The target is a DUF952 domain-containing protein from the bacterium Neorhodopirellula lusitana.

Target sequence: MPAATICKIITHPELEQAIRTGSFAGSTLDQADGFLHFSTEAQVAGTLAAHYAGATDLWLIRVRTQVLGDDLRWEKSRDGSLFPHLYGTLLTRKVDCIEPIDAQP

Starting binder, a nanobody, numbered sequentially along the chain: DVQLVESGGGVVQPGGSLRLSCVASGYTDGGFFDGWYRQAPGKEREKVAHINFNGNISYADSAKGRFTISRDESKNTVYLQMNSLRPEDTAAYYCRAVDLRRISEYWGQGTLVTVSS

Backbone model:
Amino acid sequence: MPAATICKIITHPELEQAIRTGSFAGSTLDQADGFLHFSTEAQVAGTLAAHYAGATDLWLIRVRTQVLGDDLRWEKSRDGSLFPHLYGTLLTRKVDCIEPIDAQP
Amino acid sequence: DVQLVESGGGVVQPGGSLRLSCVASGYTDGGFFDGWYRQAPGKEREKVAHINFNGNISYADSAKGRFTISRDESKNTVYLQMNSLRPEDTAAYYCRAVDLRRISEYWGQGTLVTVSS
């Protein structure tokens, strides 16, 4: 079932970039893939372990899916799980909340 | 909106000390001071001292051992204690705040520090 709220882990430099420009440019991977990678709440721990082990100065942003239009797609990863992908711009004013997050599960 | 007011700048001889203050008003949910920055004439603005949301402190190499950042949350005030001042510390000093609800930044108008013989 598609979630009502989706999450993205960002680094402190990514937060600073968003403050400067008013939108999230995304990670190097997001830019290479052409969409912003998000997670459900349940998927956040797996993403932290897989991609951010030992990292500090991380932030978790939450976005309600109802403020995102047709640019939000749910696509299967290699393990068959659906992940939310945003094929458009995420403006900072559309973020529901942001909090610091620790890479240690 | 958020307003930040710096004070405490002035003219001081090398080896002297100054204590800068930054007071916030209009602050609401999600706002916090992030630290002190400076800009010397003809140069880009640079971070001097930083307190992150969790209270961890870092300093630029040029400030380590000489400058101390602190905050008094009851007064919405951040301080920068500057000791052993050198001519290269001459700059306009600014405090910065981040508003996490809007994911935006706010700056004060600056306070001038001049270190000269």

Every structure described here, and every judgement of better or worse, was computed; nothing was measured, so real binding remains unknown.

The first candidate carried a single edit, E105Y. Glu105 lies in the binder's CDR3, where it rested against the target's Ile19, and the edit replaced its acidic side chain with a large aromatic one. The modelled interface deteriorated sharply, and the starting design was kept. The prediction gave no trustworthy placement for Tyr105, so its contacts cannot be compared with those of Glu105. A bulky ring may not have fitted where the smaller acid had sat, but that is only an inference.

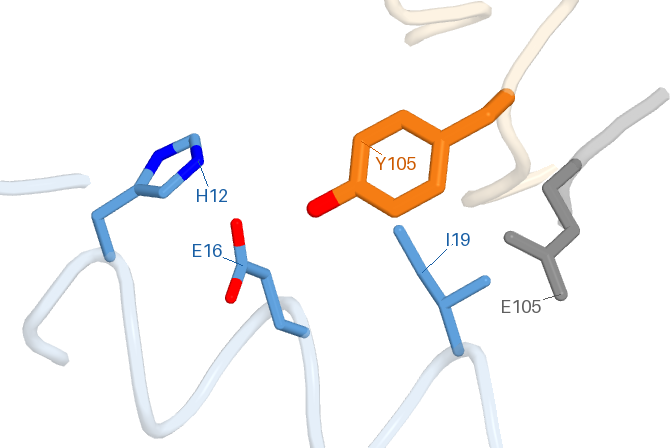
Close-up of E105Y beside the target's His12, Glu16 and Ile19, with the old side chain in gray, the new one in orange and the target's residues in blue. In every panel, a dashed line is a polar contact in that particular model; the description keeps to bonds found in a majority of the models.

Two edits came next, F53T in CDR2 and D99N in CDR3. The binder's Phe53 lay against the target's Trp59 and Pro100, while its Asp99 had no lasting contact with the target. The pair made the modelled interface much worse, and neither edit was retained. Again the binder could not be placed reliably. Threonine offers far less nonpolar surface than phenylalanine to a tryptophan and a proline, which may have contributed, but the two edits were not separated.

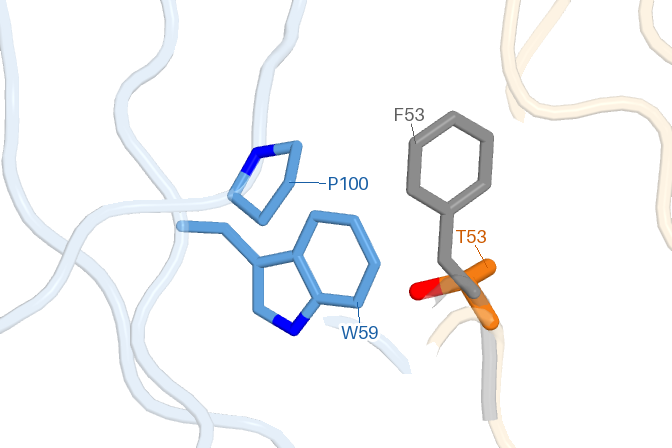
Close-up of F53T beside the target's Trp59 and Pro100.

I103L altered only the shape of a nonpolar side chain. The binder's Ile103, in CDR3, touched the target's Phe24, Thr92 and Val95. The modelled interface deteriorated, though less severely than in the two earlier candidates, and isoleucine stayed. No dependable arrangement emerged for Leu103. Leucine is as greasy as isoleucine but branches at a different point, so the likely issue is fit rather than polarity.

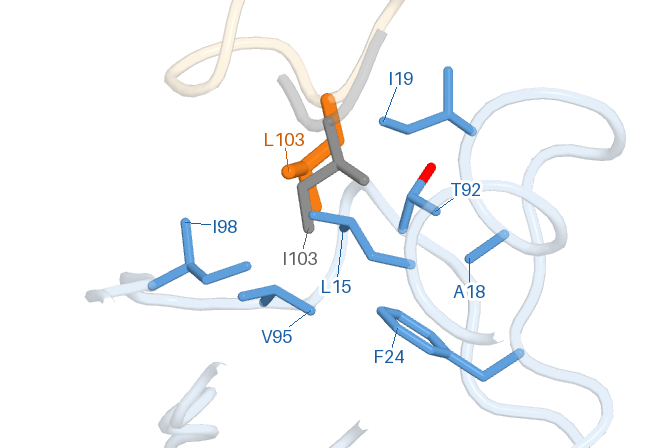
Close-up of I103L among the target's Leu15, Ala18, Ile19, Phe24, Thr92, Val95 and Ile98.

L100N tested polarity at another CDR3 position. The binder's Leu100 sat against the target's Trp59 and Ile98, both largely nonpolar. With asparagine there, the predicted interface was far poorer, and the edit was dropped. The model did not settle on a pose for the variant. The probable reason is that a polar amide is a weak substitute for leucine beside such neighbors.

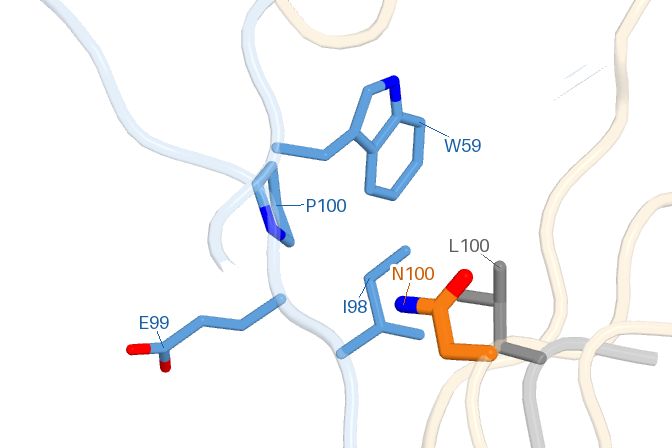
Close-up of L100N beside the target's Trp59, Ile98, Glu99 and Pro100.

L100N returned in the next candidate, now joined by R102V, also in CDR3. Leu100 had the same two partners as before, and the binder's Arg102 made only marginal contact with the target's Thr92. The outcome was again a large deterioration, leaving the best design so far unchanged. Neither new side chain could be placed with confidence. Since L100N had done badly alone, it may account for much of this result; what R102V does by itself was not shown.

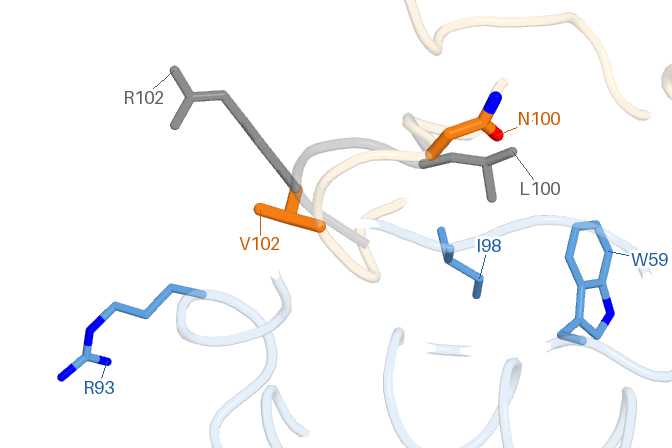
Close-up of L100N and R102V, laid onto the earlier design's pose, beside the target's Trp59, Arg93 and Ile98.

D34E kept the charge and lengthened the side chain. The binder's Asp34, in CDR1, stood near the target's Glu16, an unfavorable pairing of two negative charges. The modelled interface became much worse, and aspartate remained. No reliable contacts could be read for Glu34. Glutamate does nothing to relieve the repulsion, and its extra length may have made the acid harder to accommodate.

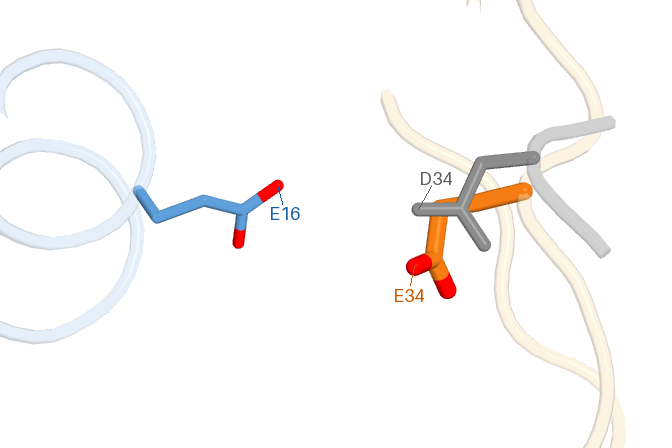
Close-up of D34E beside the target's Glu16.

The next candidate combined F53T and E105Y. In the best design so far, the binder's Phe53 still covered the target's Trp59 and Pro100, and its Glu105 still rested on Ile19. The modelled interface improved greatly, and both edits were carried forward. The binder settled into a somewhat different pose. The backbone of Thr53 formed a hydrogen bond to the target's Asp57, its side chain formed others to the backbone of Leu58 and Ile101, and it also lay against Asp57, Trp59 and Pro100. Tyr105 kept the contact with Ile19. Elsewhere, the binder's Phe32 now covered Trp59 and Pro100, His50 met the target's His12, and Asp34 was no longer held near Glu16. Val98 gave up Ile19 and Leu100 gave up Trp59. A small side chain able to hydrogen-bond at position 53 may have allowed this closer arrangement. E105Y had failed alone, and F53T had failed beside D99N, so the gain belongs to the combination.

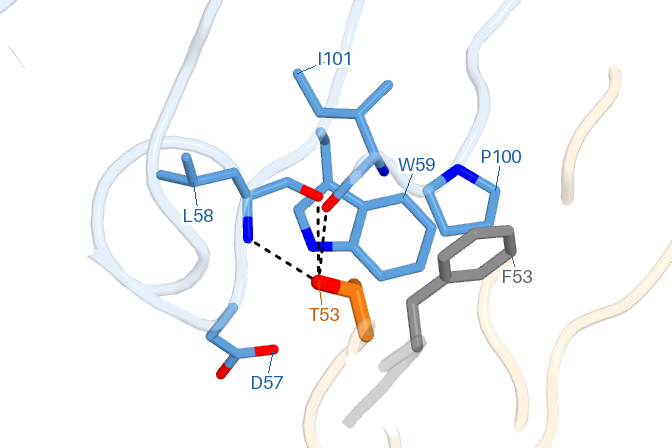
Close-up of F53T, with the old binder laid onto the new pose, beside the target's Asp57, Leu58, Trp59, Pro100 and Ile101.

D34F revisited CDR1 in this new setting, where the binder's Asp34 made a hydrogen bond to the target's His12 and lay against it. The modelled interface deteriorated heavily, and aspartate was kept. The variant had no dependable pose. Phenylalanine has no polar group in its side chain with which to replace the hydrogen bond, which is the simplest explanation.

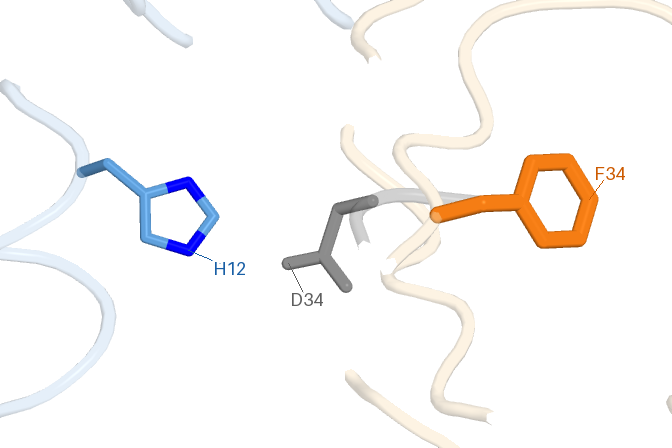
Close-up of D34F, laid onto the earlier design's pose, beside the target's His12.

F32Y and L100Y were then tried together. The binder's Phe32, in CDR1, covered the target's Trp59 and Pro100; Leu100 touched Ile98 and was paired with it through a backbone-to-backbone hydrogen bond. The predicted interface was worse, and both edits were discarded. Tyr100 kept its predecessor's contacts, but Tyr32 reached only Trp59. The binder's Arg96 lost a hydrogen bond to His12, and Ile103 lost Leu15 and Ile19, while Tyr105 gained contact with Glu16. The added bulk and polarity may have disturbed the nonpolar packing, though the pair hides which edit mattered more.

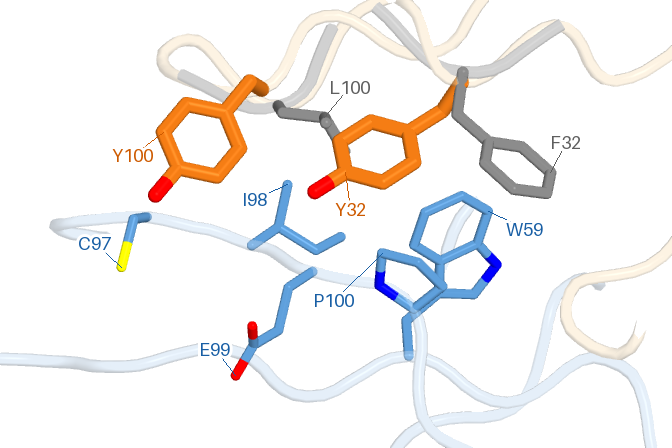
Close-up of F32Y and L100Y beside the target's Trp59, Cys97, Ile98, Glu99 and Pro100.

R96L removed a positive charge from CDR3. The binder's Arg96 formed a salt bridge with the target's Glu16 and a hydrogen bond to His12. The modelled interface became far worse, and arginine stayed. No convincing placement was found for Leu96. Leucine can supply neither interaction, so Glu16 was probably left without its opposite charge.

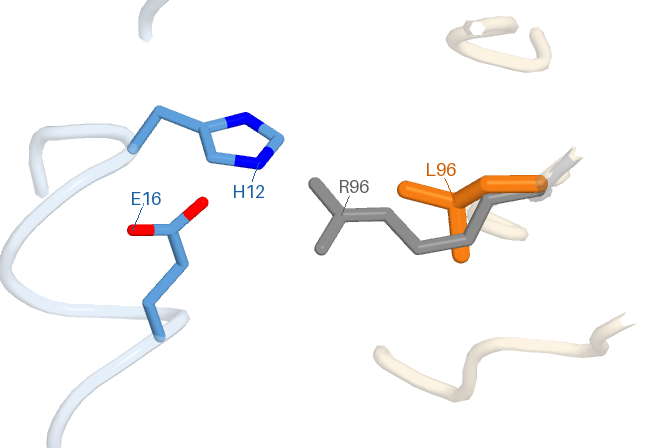
Close-up of R96L, laid onto the earlier design's pose, beside the target's His12 and Glu16.

I103W and Y105S changed two CDR3 positions at once. The binder's Ile103 was by now surrounded by the target's Leu15, Ala18, Ile19, Phe24, Thr92, Val95 and Ile98, and Tyr105 lay on Ile19. The result was a steep decline in the modelled interface, and neither edit was kept. Trp103 retained every neighbor except Ala18, but Ser105 had only a marginal contact with Ile19. The binder also moved: Thr53 lost its backbone hydrogen bond to Asp57 and its packing there, Phe32 lost Pro100, and Asp34 returned to the neighborhood of Glu16. New contacts from Val98 to Ile19 and from Leu100 to Leu15 did not compensate. Tryptophan may be too large for this enclosed site, but the serine could equally have contributed.

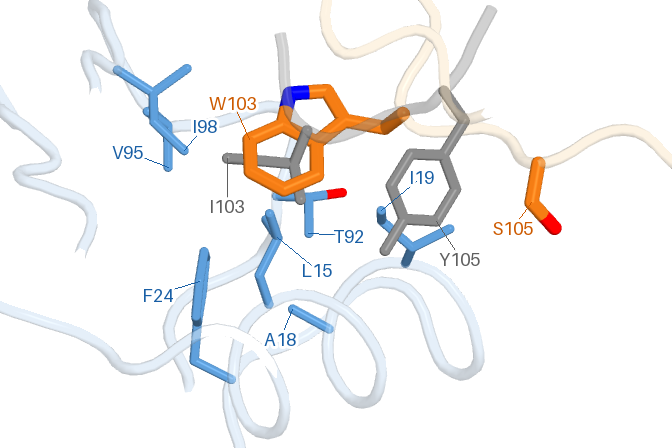
Close-up of I103W and Y105S among the target's Leu15, Ala18, Ile19, Phe24, Thr92, Val95 and Ile98.

D99N now appeared by itself. The binder's Asp99, at the tip of CDR3, made only slight contact with the target's Ile98. The modelled interface improved, and asparagine was carried forward. Asn99 made the same slight contact, so the listed contacts do not explain the gain. One possibility is that removing a negative charge eased repulsion from a target surface that includes Glu16, Asp57, Asp96, Glu99 and Asp102.

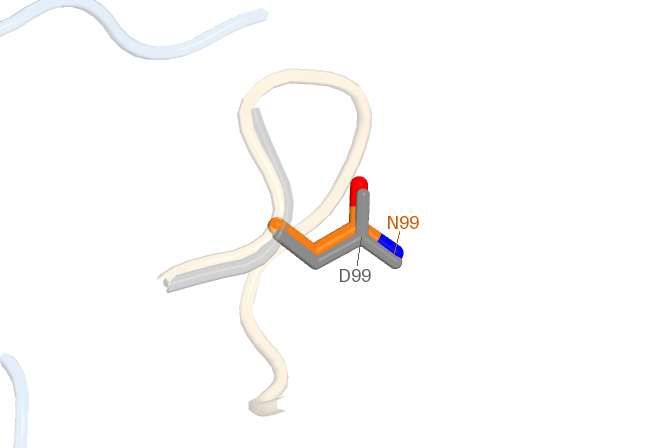
Close-up of D99N, where no target residue is near enough to be drawn.

L100S again placed a polar residue at a nonpolar position. The binder's Leu100 packed against the target's Ile98 and shared a backbone-to-backbone hydrogen bond with it. The predicted interface worsened greatly, and leucine was retained. Ser100 preserved both interactions, yet the binder shifted. Phe32 lost Trp59 and Asp34 lost His12, while Arg96 turned to Asp57 and Trp59 and Val98 gained Ile98. Serine's small side chain probably provides too little nonpolar surface to hold the original arrangement.

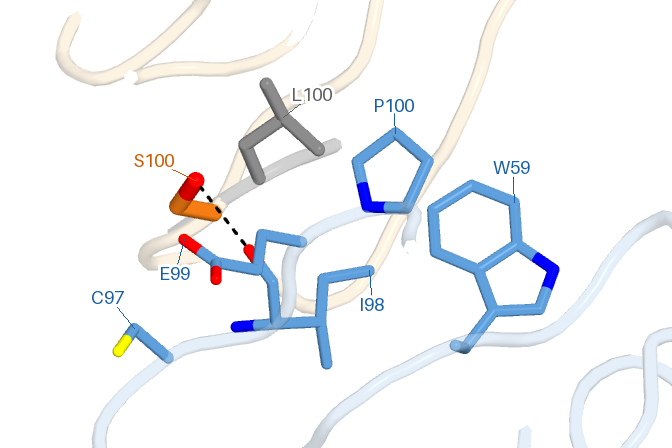
Close-up of L100S beside the target's Trp59, Cys97, Ile98, Glu99 and Pro100.

S104P and Y105W affected neighboring residues in CDR3. The binder's Ser104 had a marginal contact with the target's Ile19; Tyr105 lay on Ile19 and formed a hydrogen bond to His12. The modelled interface was much poorer, and both edits were dropped. No secure pose was available. Proline restricts the backbone and tryptophan adds bulk, so either could have upset the loop; the pair cannot say which.

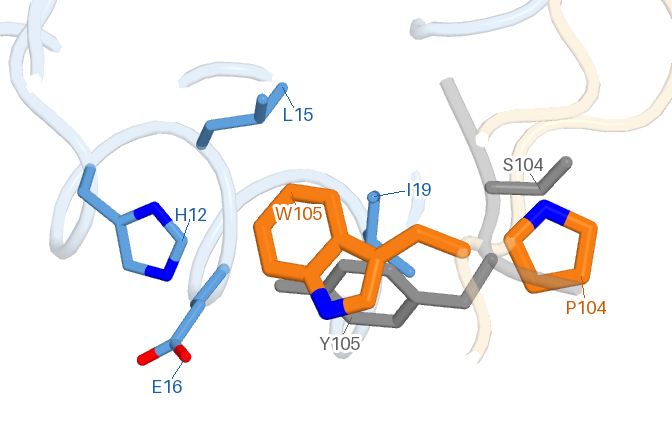
Close-up of S104P and Y105W beside the target's His12, Leu15, Glu16 and Ile19.

N54Q in CDR2 was paired with I103F in CDR3. The binder's Asn54 rested against the target's Thr56, and Ile103 occupied its nonpolar surroundings. The modelled interface fell far below that of the best design so far, which stood. Gln54 gained hydrogen bonds to the backbone of Ile101 and to Asp102, and Phe103 lost only Ala18. But the binder shifted, costing Asp34 its contacts with His12 and Phe32 its contact with Pro100, although Leu100 gained Trp59. The larger ring at position 103 may have forced that movement, but N54Q could also have played a part.

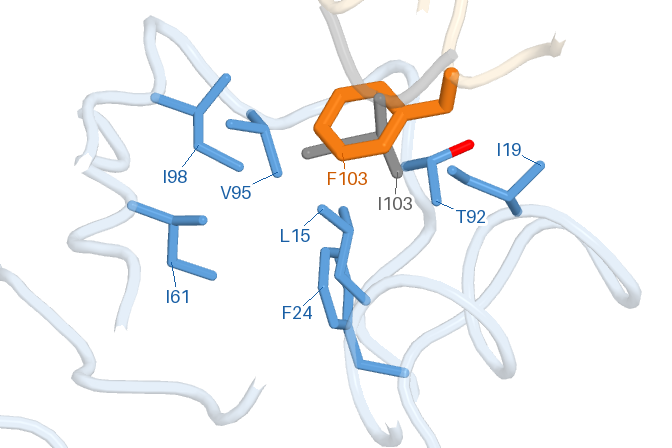
Close-up of I103F among the target's Leu15, Ile19, Phe24, Ile61, Thr92, Val95 and Ile98.

H50N and L100F formed the next pair. The binder's His50, in CDR2, packed against the target's His12 and Asp57 and hydrogen-bonded to Asp57; Leu100 held Ile98 as before. The modelled interface deteriorated, by a lesser margin than in the preceding candidate, and neither edit was adopted. Asn50 made no lasting contact with the target. Phe100 kept the backbone pairing but packed against Glu99 and Pro100 instead of Ile98. Asp34 lost His12 and Thr53 lost its hydrogen bond to the backbone of Ile101, while Tyr105 gained one to Glu16. Asparagine's shorter side chain may explain the lost contacts at position 50, but not necessarily the whole outcome.

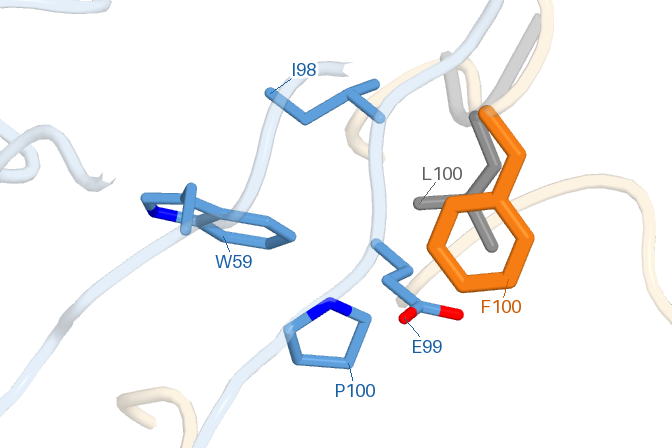
Close-up of L100F beside the target's Trp59, Ile98, Glu99 and Pro100.

N54D and V98L were both modest changes in size. The binder's Asn54 touched the target's Thr56, and Val98, in CDR3, touched Leu15 and Trp59. The modelled interface nevertheless became far worse, and both original residues stayed. Asp54 and Leu98 kept the same partners, but Asp34 lost its contacts with His12 and Thr53 its hydrogen bond to the backbone of Ile101. A new negative charge near the target's Asp57 and Asp102 may have been unwelcome, though V98L could also be responsible.

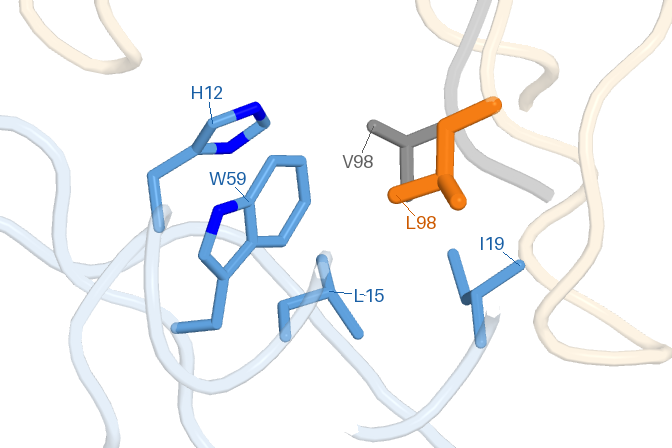
Close-up of V98L beside the target's His12, Leu15, Ile19 and Trp59.

D34Y and R96S altered two polar contacts together. The binder's Asp34 hydrogen-bonded to the target's His12 and packed against it; Arg96 hydrogen-bonded to His12 and formed the salt bridge with Glu16. The modelled interface deteriorated severely, and neither edit was accepted. The variant could not be placed reliably. Serine is uncharged and short, so it cannot replace arginine's pairing with Glu16, but the effect of each edit remains unseparated.

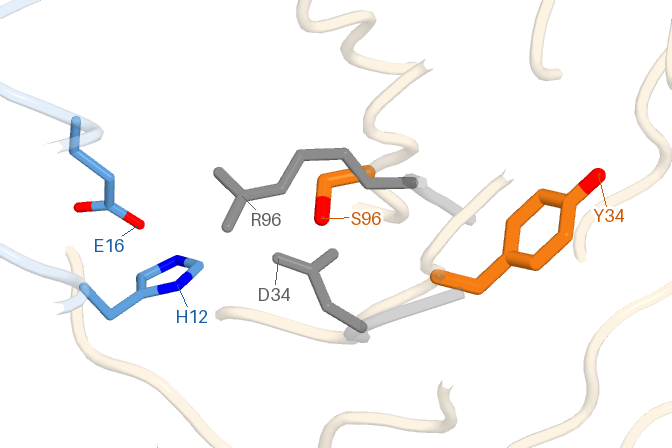
Close-up of D34Y and R96S beside the target's His12 and Glu16.

The overall best was therefore the candidate that added D99N to F53T and E105Y, with a predicted interface far better than that of the starting design.

Final binder: DVQLVESGGGVVQPGGSLRLSCVASGYTDGGFFDGWYRQAPGKEREKVAHINTNGNISYADSAKGRFTISRDESKNTVYLQMNSLRPEDTAAYYCRAVNLRRISYYWGQGTLVTVSS

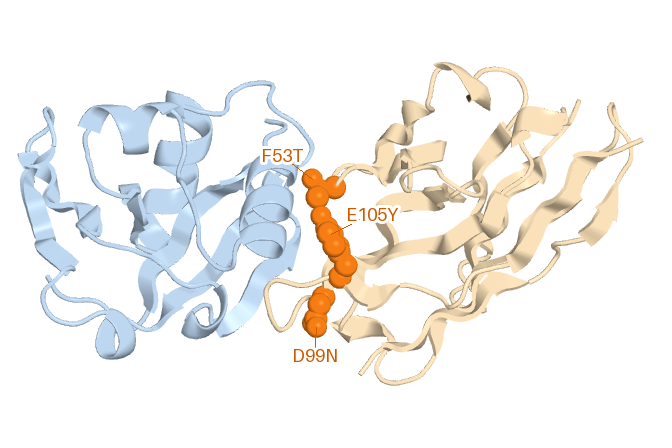
The whole final complex, with the target in pale blue, the binder in pale orange and the side chains that differ from the start as orange spheres.

For this target, the predictions favor a nonpolar CDR3 core flanked by well-placed polar groups. Position 103 wants isoleucine, which fills the site lined by Leu15, Ala18, Ile19, Phe24, Thr92, Val95 and Ile98; leucine did worse alone, and phenylalanine and tryptophan did much worse in pairs. Position 100 wants leucine beside Ile98. Asparagine and serine were poor there on their own, while tyrosine and phenylalanine appeared only in losing pairs.

Position 96 wants a positive charge opposite Glu16, and arginine supplies it. Position 34 favors aspartate, which can hydrogen-bond to His12; neither a longer acid nor an aromatic ring served in its place. Threonine at 53 and tyrosine at 105 are favored together, the first bonding to the strand and loop around Asp57, Leu58 and Ile101, the second reaching Ile19 and His12. Neither should be assumed to help alone. Asparagine at 99 is preferred to aspartate, though contacts do not show why.

Histidine at 50, asparagine at 54 and valine at 98 are best left alone for now, as their replacements were tested only in pairs. Above all, the predictions advise against polar substitutions at position 100, oversized ones at 103 and the loss of the charge at 96. They also suggest caution in adding negative charge to a binder facing so acidic a surface.